The target is a bacterial peptidase M15A C-terminal domain-containing protein.

Target sequence, whose residues carry no prefix: MYKYFKESELKNLDPKLCKMLDKARGFASVPFKITSGYRTPEKNKDVGGVKDSSHTQGLAVDLLVRDSTSGGKILLGLAKAGFKRFGFYKDGHIHVDIDKEKPSPCYWIK

Starting antibody Fv, with heavy (H:) and light (L:) chains each numbered sequentially: VH: EVQLVESGGGLVQPGGSLRLSCAASGFDFSYSEMHWVRQAPGKGLEWVASIYVNDGFTYYADSVKGRFTISADTSKNTAYLQMNSLRAEDTAVYYCARESDYYQVRLDYWGQGTLVTVSS VL: DIQMTQSPSSLSASVGDRVTITCRASQSVYIYLAWYQQKPGKAPKLLIYSATTLQSGVPSRFSGSRSGTDFTLTISSLQPEDFATYYCQQVKSDLMTFGQGTKVEIK

Predicted starting complex, target first:
Amino acid sequence: MYKYFKESELKNLDPKLCKMLDKARGFASVPFKITSGYRTPEKNKDVGGVKDSSHTQGLAVDLLVRDSTSGGKILLGLAKAGFKRFGFYKDGHIHVDIDKEKPSPCYWIK
Amino acid sequence: EVQLVESGGGLVQPGGSLRLSCAASGFDFSYSEMHWVRQAPGKGLEWVASIYVNDGFTYYADSVKGRFTISADTSKNTAYLQMNSLRAEDTAVYYCARESDYYQVRLDYWGQGTLVTVSS
Amino acid sequence: DIQMTQSPSSLSASVGDRVTITCRASQSVYIYLAWYQQKPGKAPKLLIYSATTLQSGVPSRFSGSRSGTDFTLTISSLQPEDFATYYCQQVKSDLMTFGQGTKVEIK
Repeated sequence: MYKYFKESELKNLDPKLCKMLDKARGFASVPFKITSGYRTPEKNKDVGGVKDSSHTQGLAVDLLVRDSTSGGKILLGLAKAGFKRFGFYKDGHIHVDIDKEKPSPCYWIK
Repeated sequence: EVQLVESGGGLVQPGGSLRLSCAASGFDFSYSEMHWVRQAPGKGLEWVASIYVNDGFTYYADSVKGRFTISADTSKNTAYLQMNSLRAEDTAVYYCARESDYYQVRLDYWGQGTLVTVSS
Repeated sequence: DIQMTQSPSSLSASVGDRVTITCRASQSVYIYLAWYQQKPGKAPKLLIYSATTLQSGVPSRFSGSRSGTDFTLTISSLQPEDFATYYCQQVKSDLMTFGQGTKVEIK
């Protein structure tokens, strides 16, 4: 049970990721809209994800960035909650993951 | 079955006030995102306001900012639009709508609307 | 604010016609665009979300497409029940603006 997220929004996600998202949302004090969470390998390919994507393991989410100020608050909240891997995308979302098999800390821009 | 029922519309003089209600059922209202959308007679749709019910974040169109207040009462599964300092241009049918709680953002369920007429 | 410019404002068509309605965003909204149908005296009904995904129960003659900031709603073979007004809405920002609408009338 999470304070800021319905169970259906967090389906098939790692419990540690979910707990960190809930904390991050609290710190950010702006809404989080999850636009992608768990992906099957097939769905991941359909949306252009990389073969070993953290989304296919339930270790990642994409969050909608609605404007620059709310995006900044989201980022600060995620960092305060302990996220160390960030993807920034020109289509207007922030990716975070807790994938221990990938470089950390890091960010990328696509 | 998701249902949204608006009430509280009516005739009011310029400068007056009304409170609209949107009674919700068939979904988890506490984690919902609720919207008011209006339509002046013979005109298009205009987004008015939204609320994230769980934590009370609110957003307003510039045309109503400072005059309208959106709120929610989770004990009654009801969203409200308090409209103050009403003007003739606020005359419209007011719809409440639910934002989808899944990954893809959309207004998937709408009420039937309640008419507000602002006239001298 | 993100402005949505919808065209045409009205069109006349016959049953069986292919109908195309366009919507242009003033800045990128990515795929966060919805299409609604509204009949007189009724609430809007969601047709398409995420630019191209049909809402459950919407006939397959409706389709949506995206090219950059340009979005298209297509009705492949117009039916009598499709005479209505159609609206696009960007749902990228919290200020979820609508296009001005396109009225589809019987010829």

Every structure and outcome here is a computed prediction, with no binding measurements behind it.

Q: Would ordering H:S100E/L:Y32I get me a better predicted binder than the starting design?

A: No, a far worse one. H:S100 only grazes target K33, while the CDR-L1 ring of L:Y32 rests on T35 and L64. The variant has no reliable modelled pose, so neither mutation can be singled out, and the starting design remains the parent sequence.

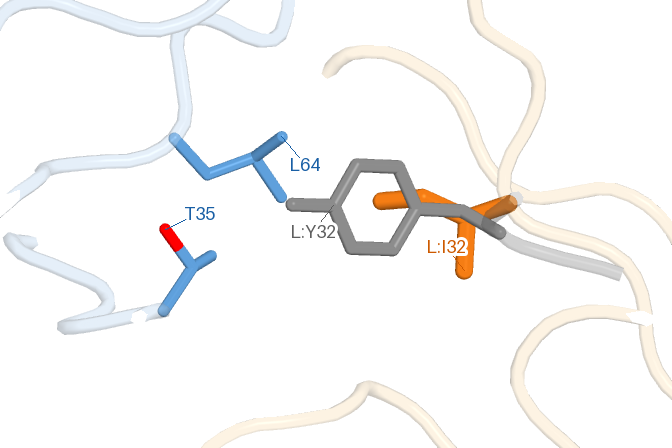
L:Y32I near target T35 and L64, with the variant laid onto the earlier pose, the old side chain gray, the new one orange and target residues blue. Here and below, any dashes link polar atoms that lie close in one sampled model; the discussion ignores those that don't recur across predictions.

Q: Is the H:V105I variant predicted to outperform the parent sequence?

A: Yes, it outperforms. Both side chains at this CDR-H3 position lie against K33, and isoleucine's extra carbon may cover the lysine's greasy stem more fully. Nearby, R66 trades its salt bridge with H:E99 for a hydrogen bond with H:Y52. The mutation is carried forward.

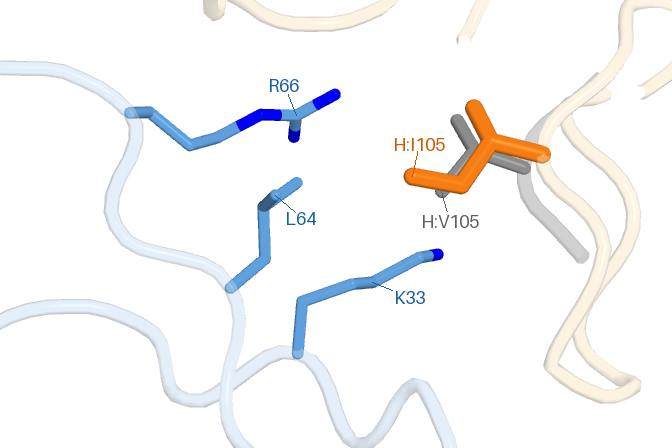
H:V105I with target K33, L64 and R66.

Q: Would H:F57Y/H:Y103N count as affinity-maturing in the model?

A: No, predicted affinity erodes sharply. In CDR-H2, H:F57 spans R25, S29, V30 and P31, whereas tyrosine keeps only V30 and P31. In CDR-H3, H:Y103 hydrogen-bonds to the E9 backbone and lies on I34 and T35, whereas asparagine keeps only T35. Both footprints shrink, so either could be responsible.

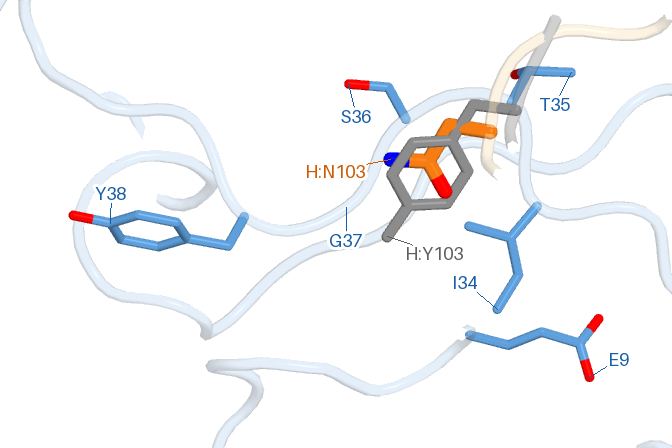
H:Y103N with target E9 and I34 through Y38.

Q: Can H:Y102L/H:I105W be expected to benefit target engagement?

A: No, it is predicted to be highly detrimental. In the parent sequence, H:Y102 leans on S8 and H:I105 on K33, but the variant finds no dependable pose. Tryptophan may be too bulky beside K33, though this round cannot separate it from the leucine.

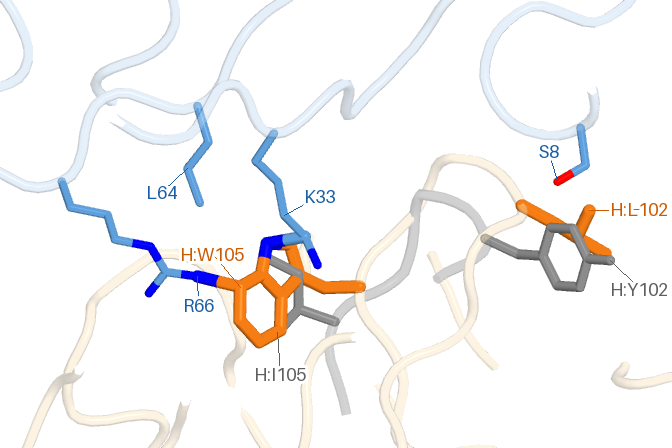
H:I105W and H:Y102L with target S8, K33, L64 and R66.

Q: If I order H:D55V/L:D94Q, should I expect a better binder?

A: No, the prediction is much worse. Each aspartate forms a salt bridge, H:D55 with R25 and L:D94 with R66, although the latter also sits near the like-charged D67. Both replacements are neutral and cannot form such bridges. With no trustworthy pose for the variant, it is unclear which change matters.

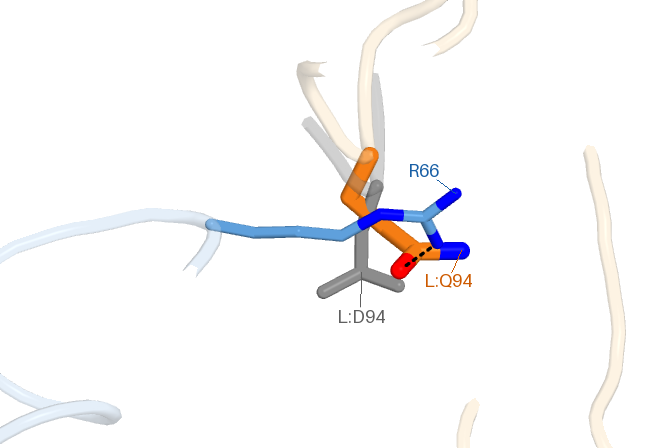
L:D94Q with target R66.

Q: Does H:Y102D/L:D94L outperform the parent sequence in predicted binding?

A: Yes, it does. H:D102 gives up the tyrosine's contact with S8 and finds no steady partner. In CDR-L3, L:L94 loses the salt bridge but still lies against R66, and it no longer puts a negative charge beside D67, which plausibly helps. L:Y30 and L:Y32 also pick up target H93. The pair shares the credit and joins the parent sequence.

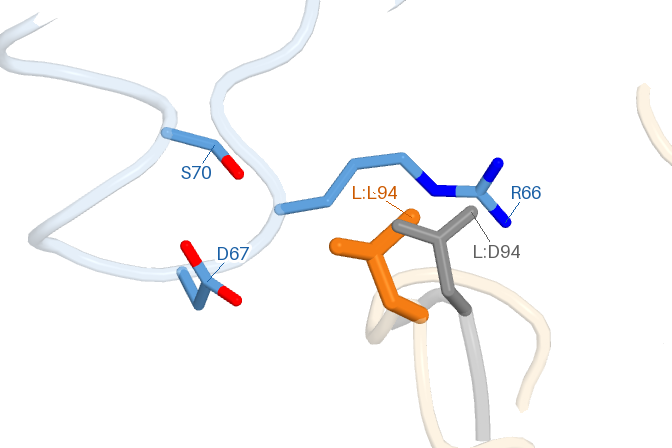
L:D94L with target R66, D67 and S70.

Q: Is L:Y30L/L:L94M predicted to mature affinity?

A: No, it erodes it. L:Y30 reaches both D91 and H93 on the target, while the smaller leucine reaches only D91. Methionine at L:94 lies against R66 just as leucine does. The lost ring is the more visible suspect, but it is not tested alone.

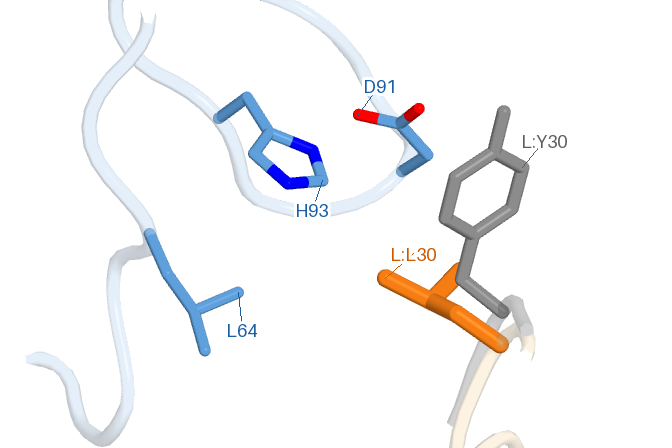
L:Y30L with target L64, D91 and H93.

Q: Does the model regard H:Y103W as beneficial for engagement?

A: No, it is strongly detrimental. Tyrosine lies along E9 and the stretch from I34 to G37, and hydrogen-bonds to the E9 backbone. Tryptophan holds on to I34 and T35 alone, and H:Y31, L:Y30 and L:Y32 lose contacts too. The site seems to want tyrosine's particular shape and hydroxyl, which a bigger aromatic cannot supply.

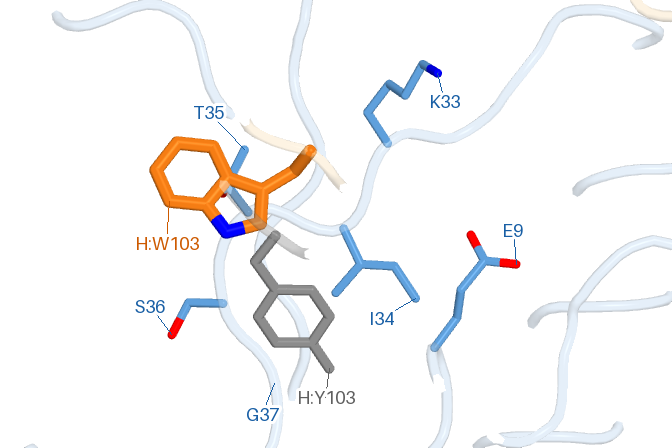
H:Y103W with target E9 and K33 through G37.

Q: Would ordering H:E33Q/L:M96Y give me a better predicted binder than I have now?

A: Yes, a better one. L:M96 hardly reaches R66, but tyrosine both lies against it and hydrogen-bonds to it, a natural pairing for an arginine. H:Q33 gives up the glutamate's salt bridge to target K33, and H:E99 loses its own, though the H:D102 backbone now bonds to that lysine. H:Y59 also reaches P31. The new tyrosine is an appealing but unisolated explanation, and both mutations are kept.

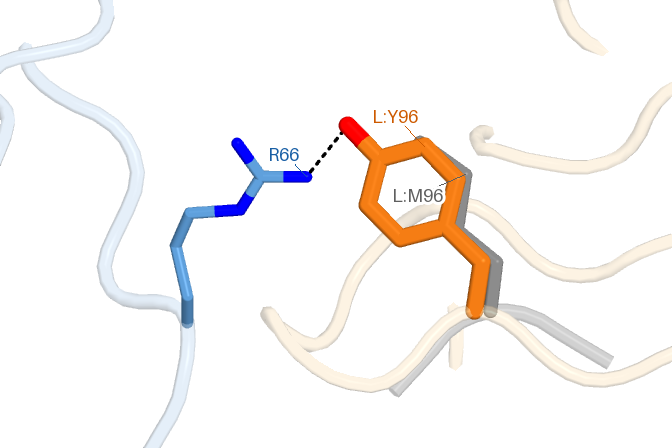
L:M96Y with target R66.

Q: Is H:Y52I/L:Y96L expected to outperform the parent sequence at binding?

A: No, it underperforms badly. Both tyrosines hydrogen-bond to R66, which neither aliphatic replacement can do. H:I52 still touches P31, but L:L96 only brushes R66, and H:F57 and H:Y59 come away from P31. Renewed bonds to K33 apparently cannot make up for loosening both patches.

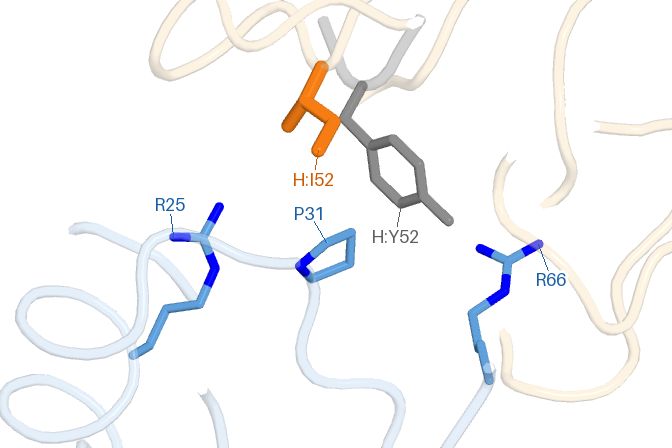
H:Y52I with target R25, P31 and R66.

Q: Would H:D102L/L:Y96I be an affinity-maturing change by prediction?

A: No, affinity is predicted to fall steeply. H:L102 loses the backbone hydrogen bond to K33 and just skims S8 and K33, while L:I96 has no lasting hold on R66. H:E99 and H:S100 bond to K33 instead. Losing L:Y96 is common to this round and the previous one, which suggests that it matters without proving it.

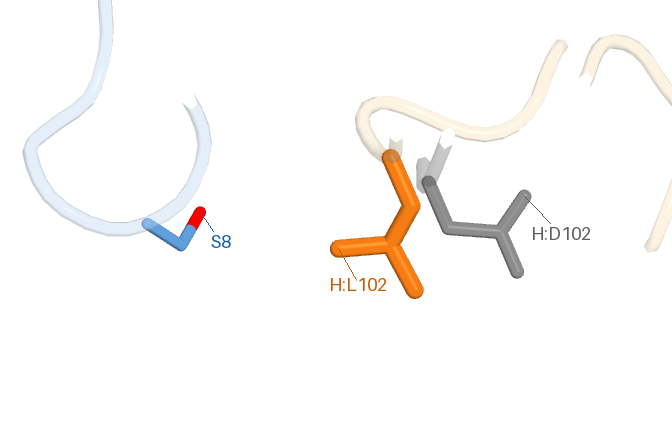
H:D102L with target S8.

Q: Is H:Y103N on its own predicted to benefit engagement?

A: No, it is detrimental. Asparagine hydrogen-bonds to the backbone of I34 and T35 and stays against T35, but it lets go of E9, S36 and G37. H:N54 and H:D101 also lose their bonds to K3 and K6. New polar contacts seem a poor substitute for the ring's broad coverage, so this mutation probably contributed to the drop in round 3.

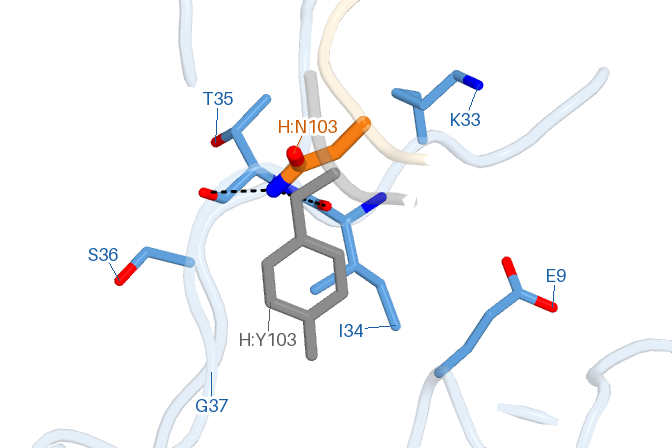
H:Y103N with target E9 and K33 through G37.

Q: Should I expect a better binder from ordering H:Y31R/H:D55S?

A: No, a far worse one is predicted. In CDR-H1, H:Y31 sits on F5 and K6, whereas arginine makes only glancing contact with Y2 through K6, perhaps put off by the lysines there. H:S55 forfeits the salt bridge to R25. As in round 5, removing this aspartate accompanies a large loss, but again it has company.

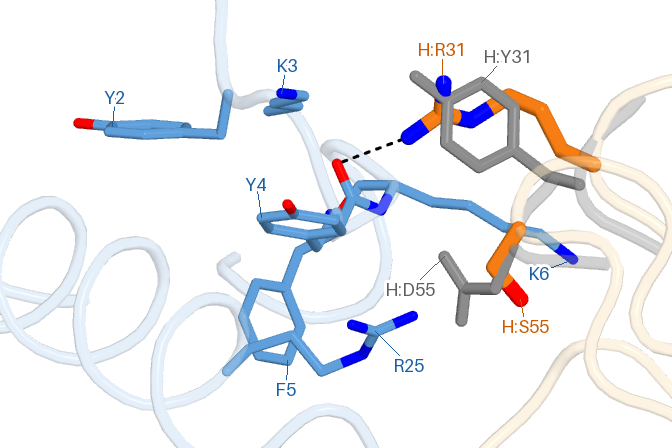
H:Y31R and H:D55S with target Y2 through K6 and R25.

Q: Does the H:Y31W/H:F57P variant outperform the parent sequence in the model?

A: No, it underperforms. Tryptophan keeps F5 and K6 and adds Y4, so an aromatic still seems at home there. Proline, however, abandons V30 and P31 and scarcely meets R25 and S29, and H:Y103 slips off E9. The contacts point toward the proline, although the two mutations are not separated.

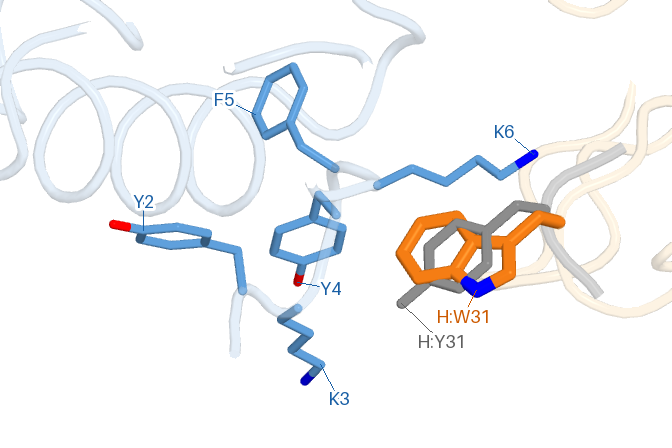
H:Y31W with target Y2 through K6.

Q: Would L:Y32Q/L:S93G be predicted to mature affinity?

A: Yes, it matures affinity. Glutamine at L:32 retains only faint contact with T35 and L64, where tyrosine packed. Glycine at L:93 keeps the hydrogen bond to R66, which uses the backbone and needs no side chain. H:E99 regains its K33 salt bridge and L:L94 reaches D67, while H:Y52 loses its bond to R66. These contacts do not clearly explain the gain, but both mutations enter the parent sequence.

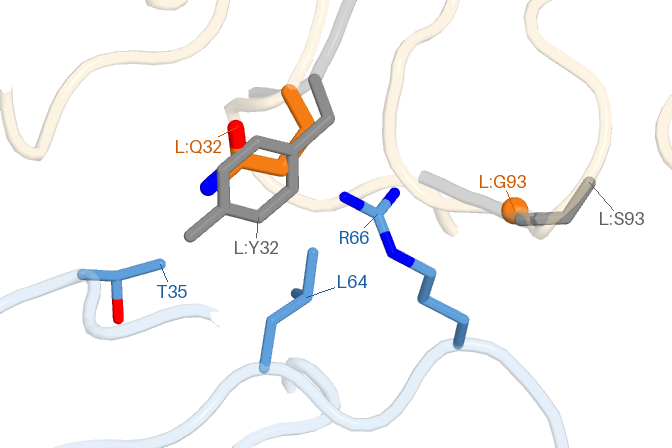
L:Y32Q and L:S93G with target T35, L64 and R66.

Q: Can H:Y103Q/L:L94Y be regarded as beneficial for modelled engagement?

A: No, it is very detrimental. L:Y94 spreads over V30, P31, R66 and S70 and bonds to the P31 backbone, where leucine touched R66 and D67. But H:Q103 keeps only T35 of the tyrosine's long footprint, and L:V91 loses its backbone bond to R66. The drop fits the other H:Y103 replacements, though the bulkier L:Y94 may contribute.

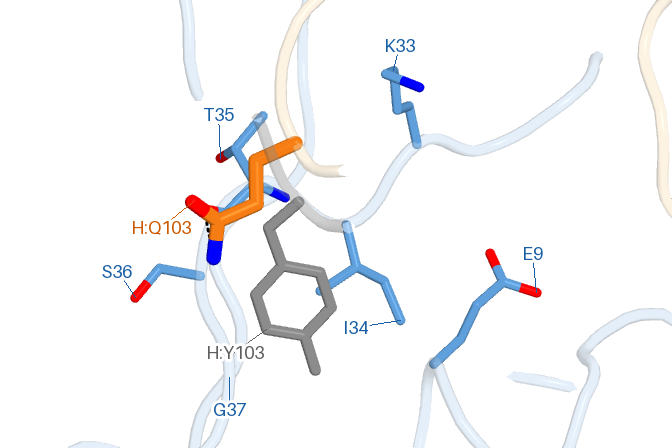
H:Y103Q with target E9 and K33 through G37.

The best design is the one from round 15, carrying H:E33Q/H:Y102D/H:V105I/L:Y32Q/L:S93G/L:D94L/L:M96Y. It is predicted to bind far better than the starting design, with a confidently modelled interface.

Final sequence: VH: EVQLVESGGGLVQPGGSLRLSCAASGFDFSYSQMHWVRQAPGKGLEWVASIYVNDGFTYYADSVKGRFTISADTSKNTAYLQMNSLRAEDTAVYYCARESDDYQIRLDYWGQGTLVTVSS VL: DIQMTQSPSSLSASVGDRVTITCRASQSVYIQLAWYQQKPGKAPKLLIYSATTLQSGVPSRFSGSRSGTDFTLTISSLQPEDFATYYCQQVKGLLYTFGQGTKVEIK

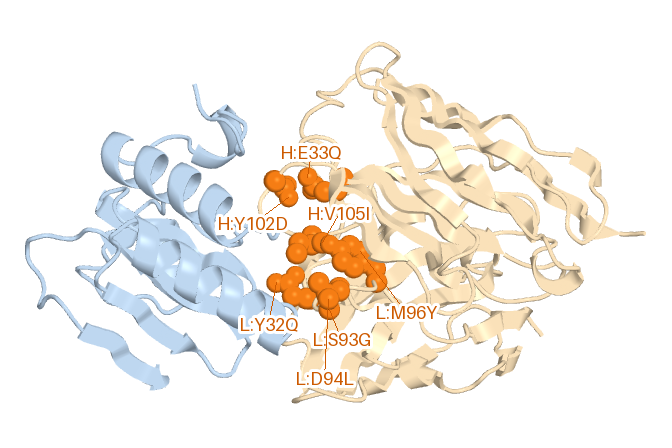
The whole final complex, with the target pale blue, the binder pale orange and side chains that differ from the start as orange spheres.

So what does this target want? The predictions most clearly favor tyrosine at H:103, bonded to the E9 backbone and lying along I34 to G37. Asparagine and tryptophan each do worse on their own. At K33, they favor isoleucine over valine at H:105, in a design where H:E99 supplies a salt bridge and H:D102 a backbone bond.

Around R66, the favored arrangement combines backbone hydrogen bonds from L:91 to L:93, a tyrosine at L:96 and a leucine at L:94, which keeps negative charge away from D67. The remaining interface rests on aromatics, with H:Y31 on F5 and K6, H:Y52 and H:F57 around P31 and L:Y30 on D91, plus the acidic H:D55 facing R25. Support for these side chains comes from paired mutations and is less certain.

The predictions argue against replacing H:Y103 and, more tentatively, against trading those other rings for aliphatic side chains, neutralizing H:D55, or putting arginine at H:31, leucine at H:102 or tryptophan at H:105. Not every contact needs saving, though: the salt bridges of H:E33 and L:D94 and the rings of H:Y102 and L:Y32 all disappear in rounds that improve predicted binding.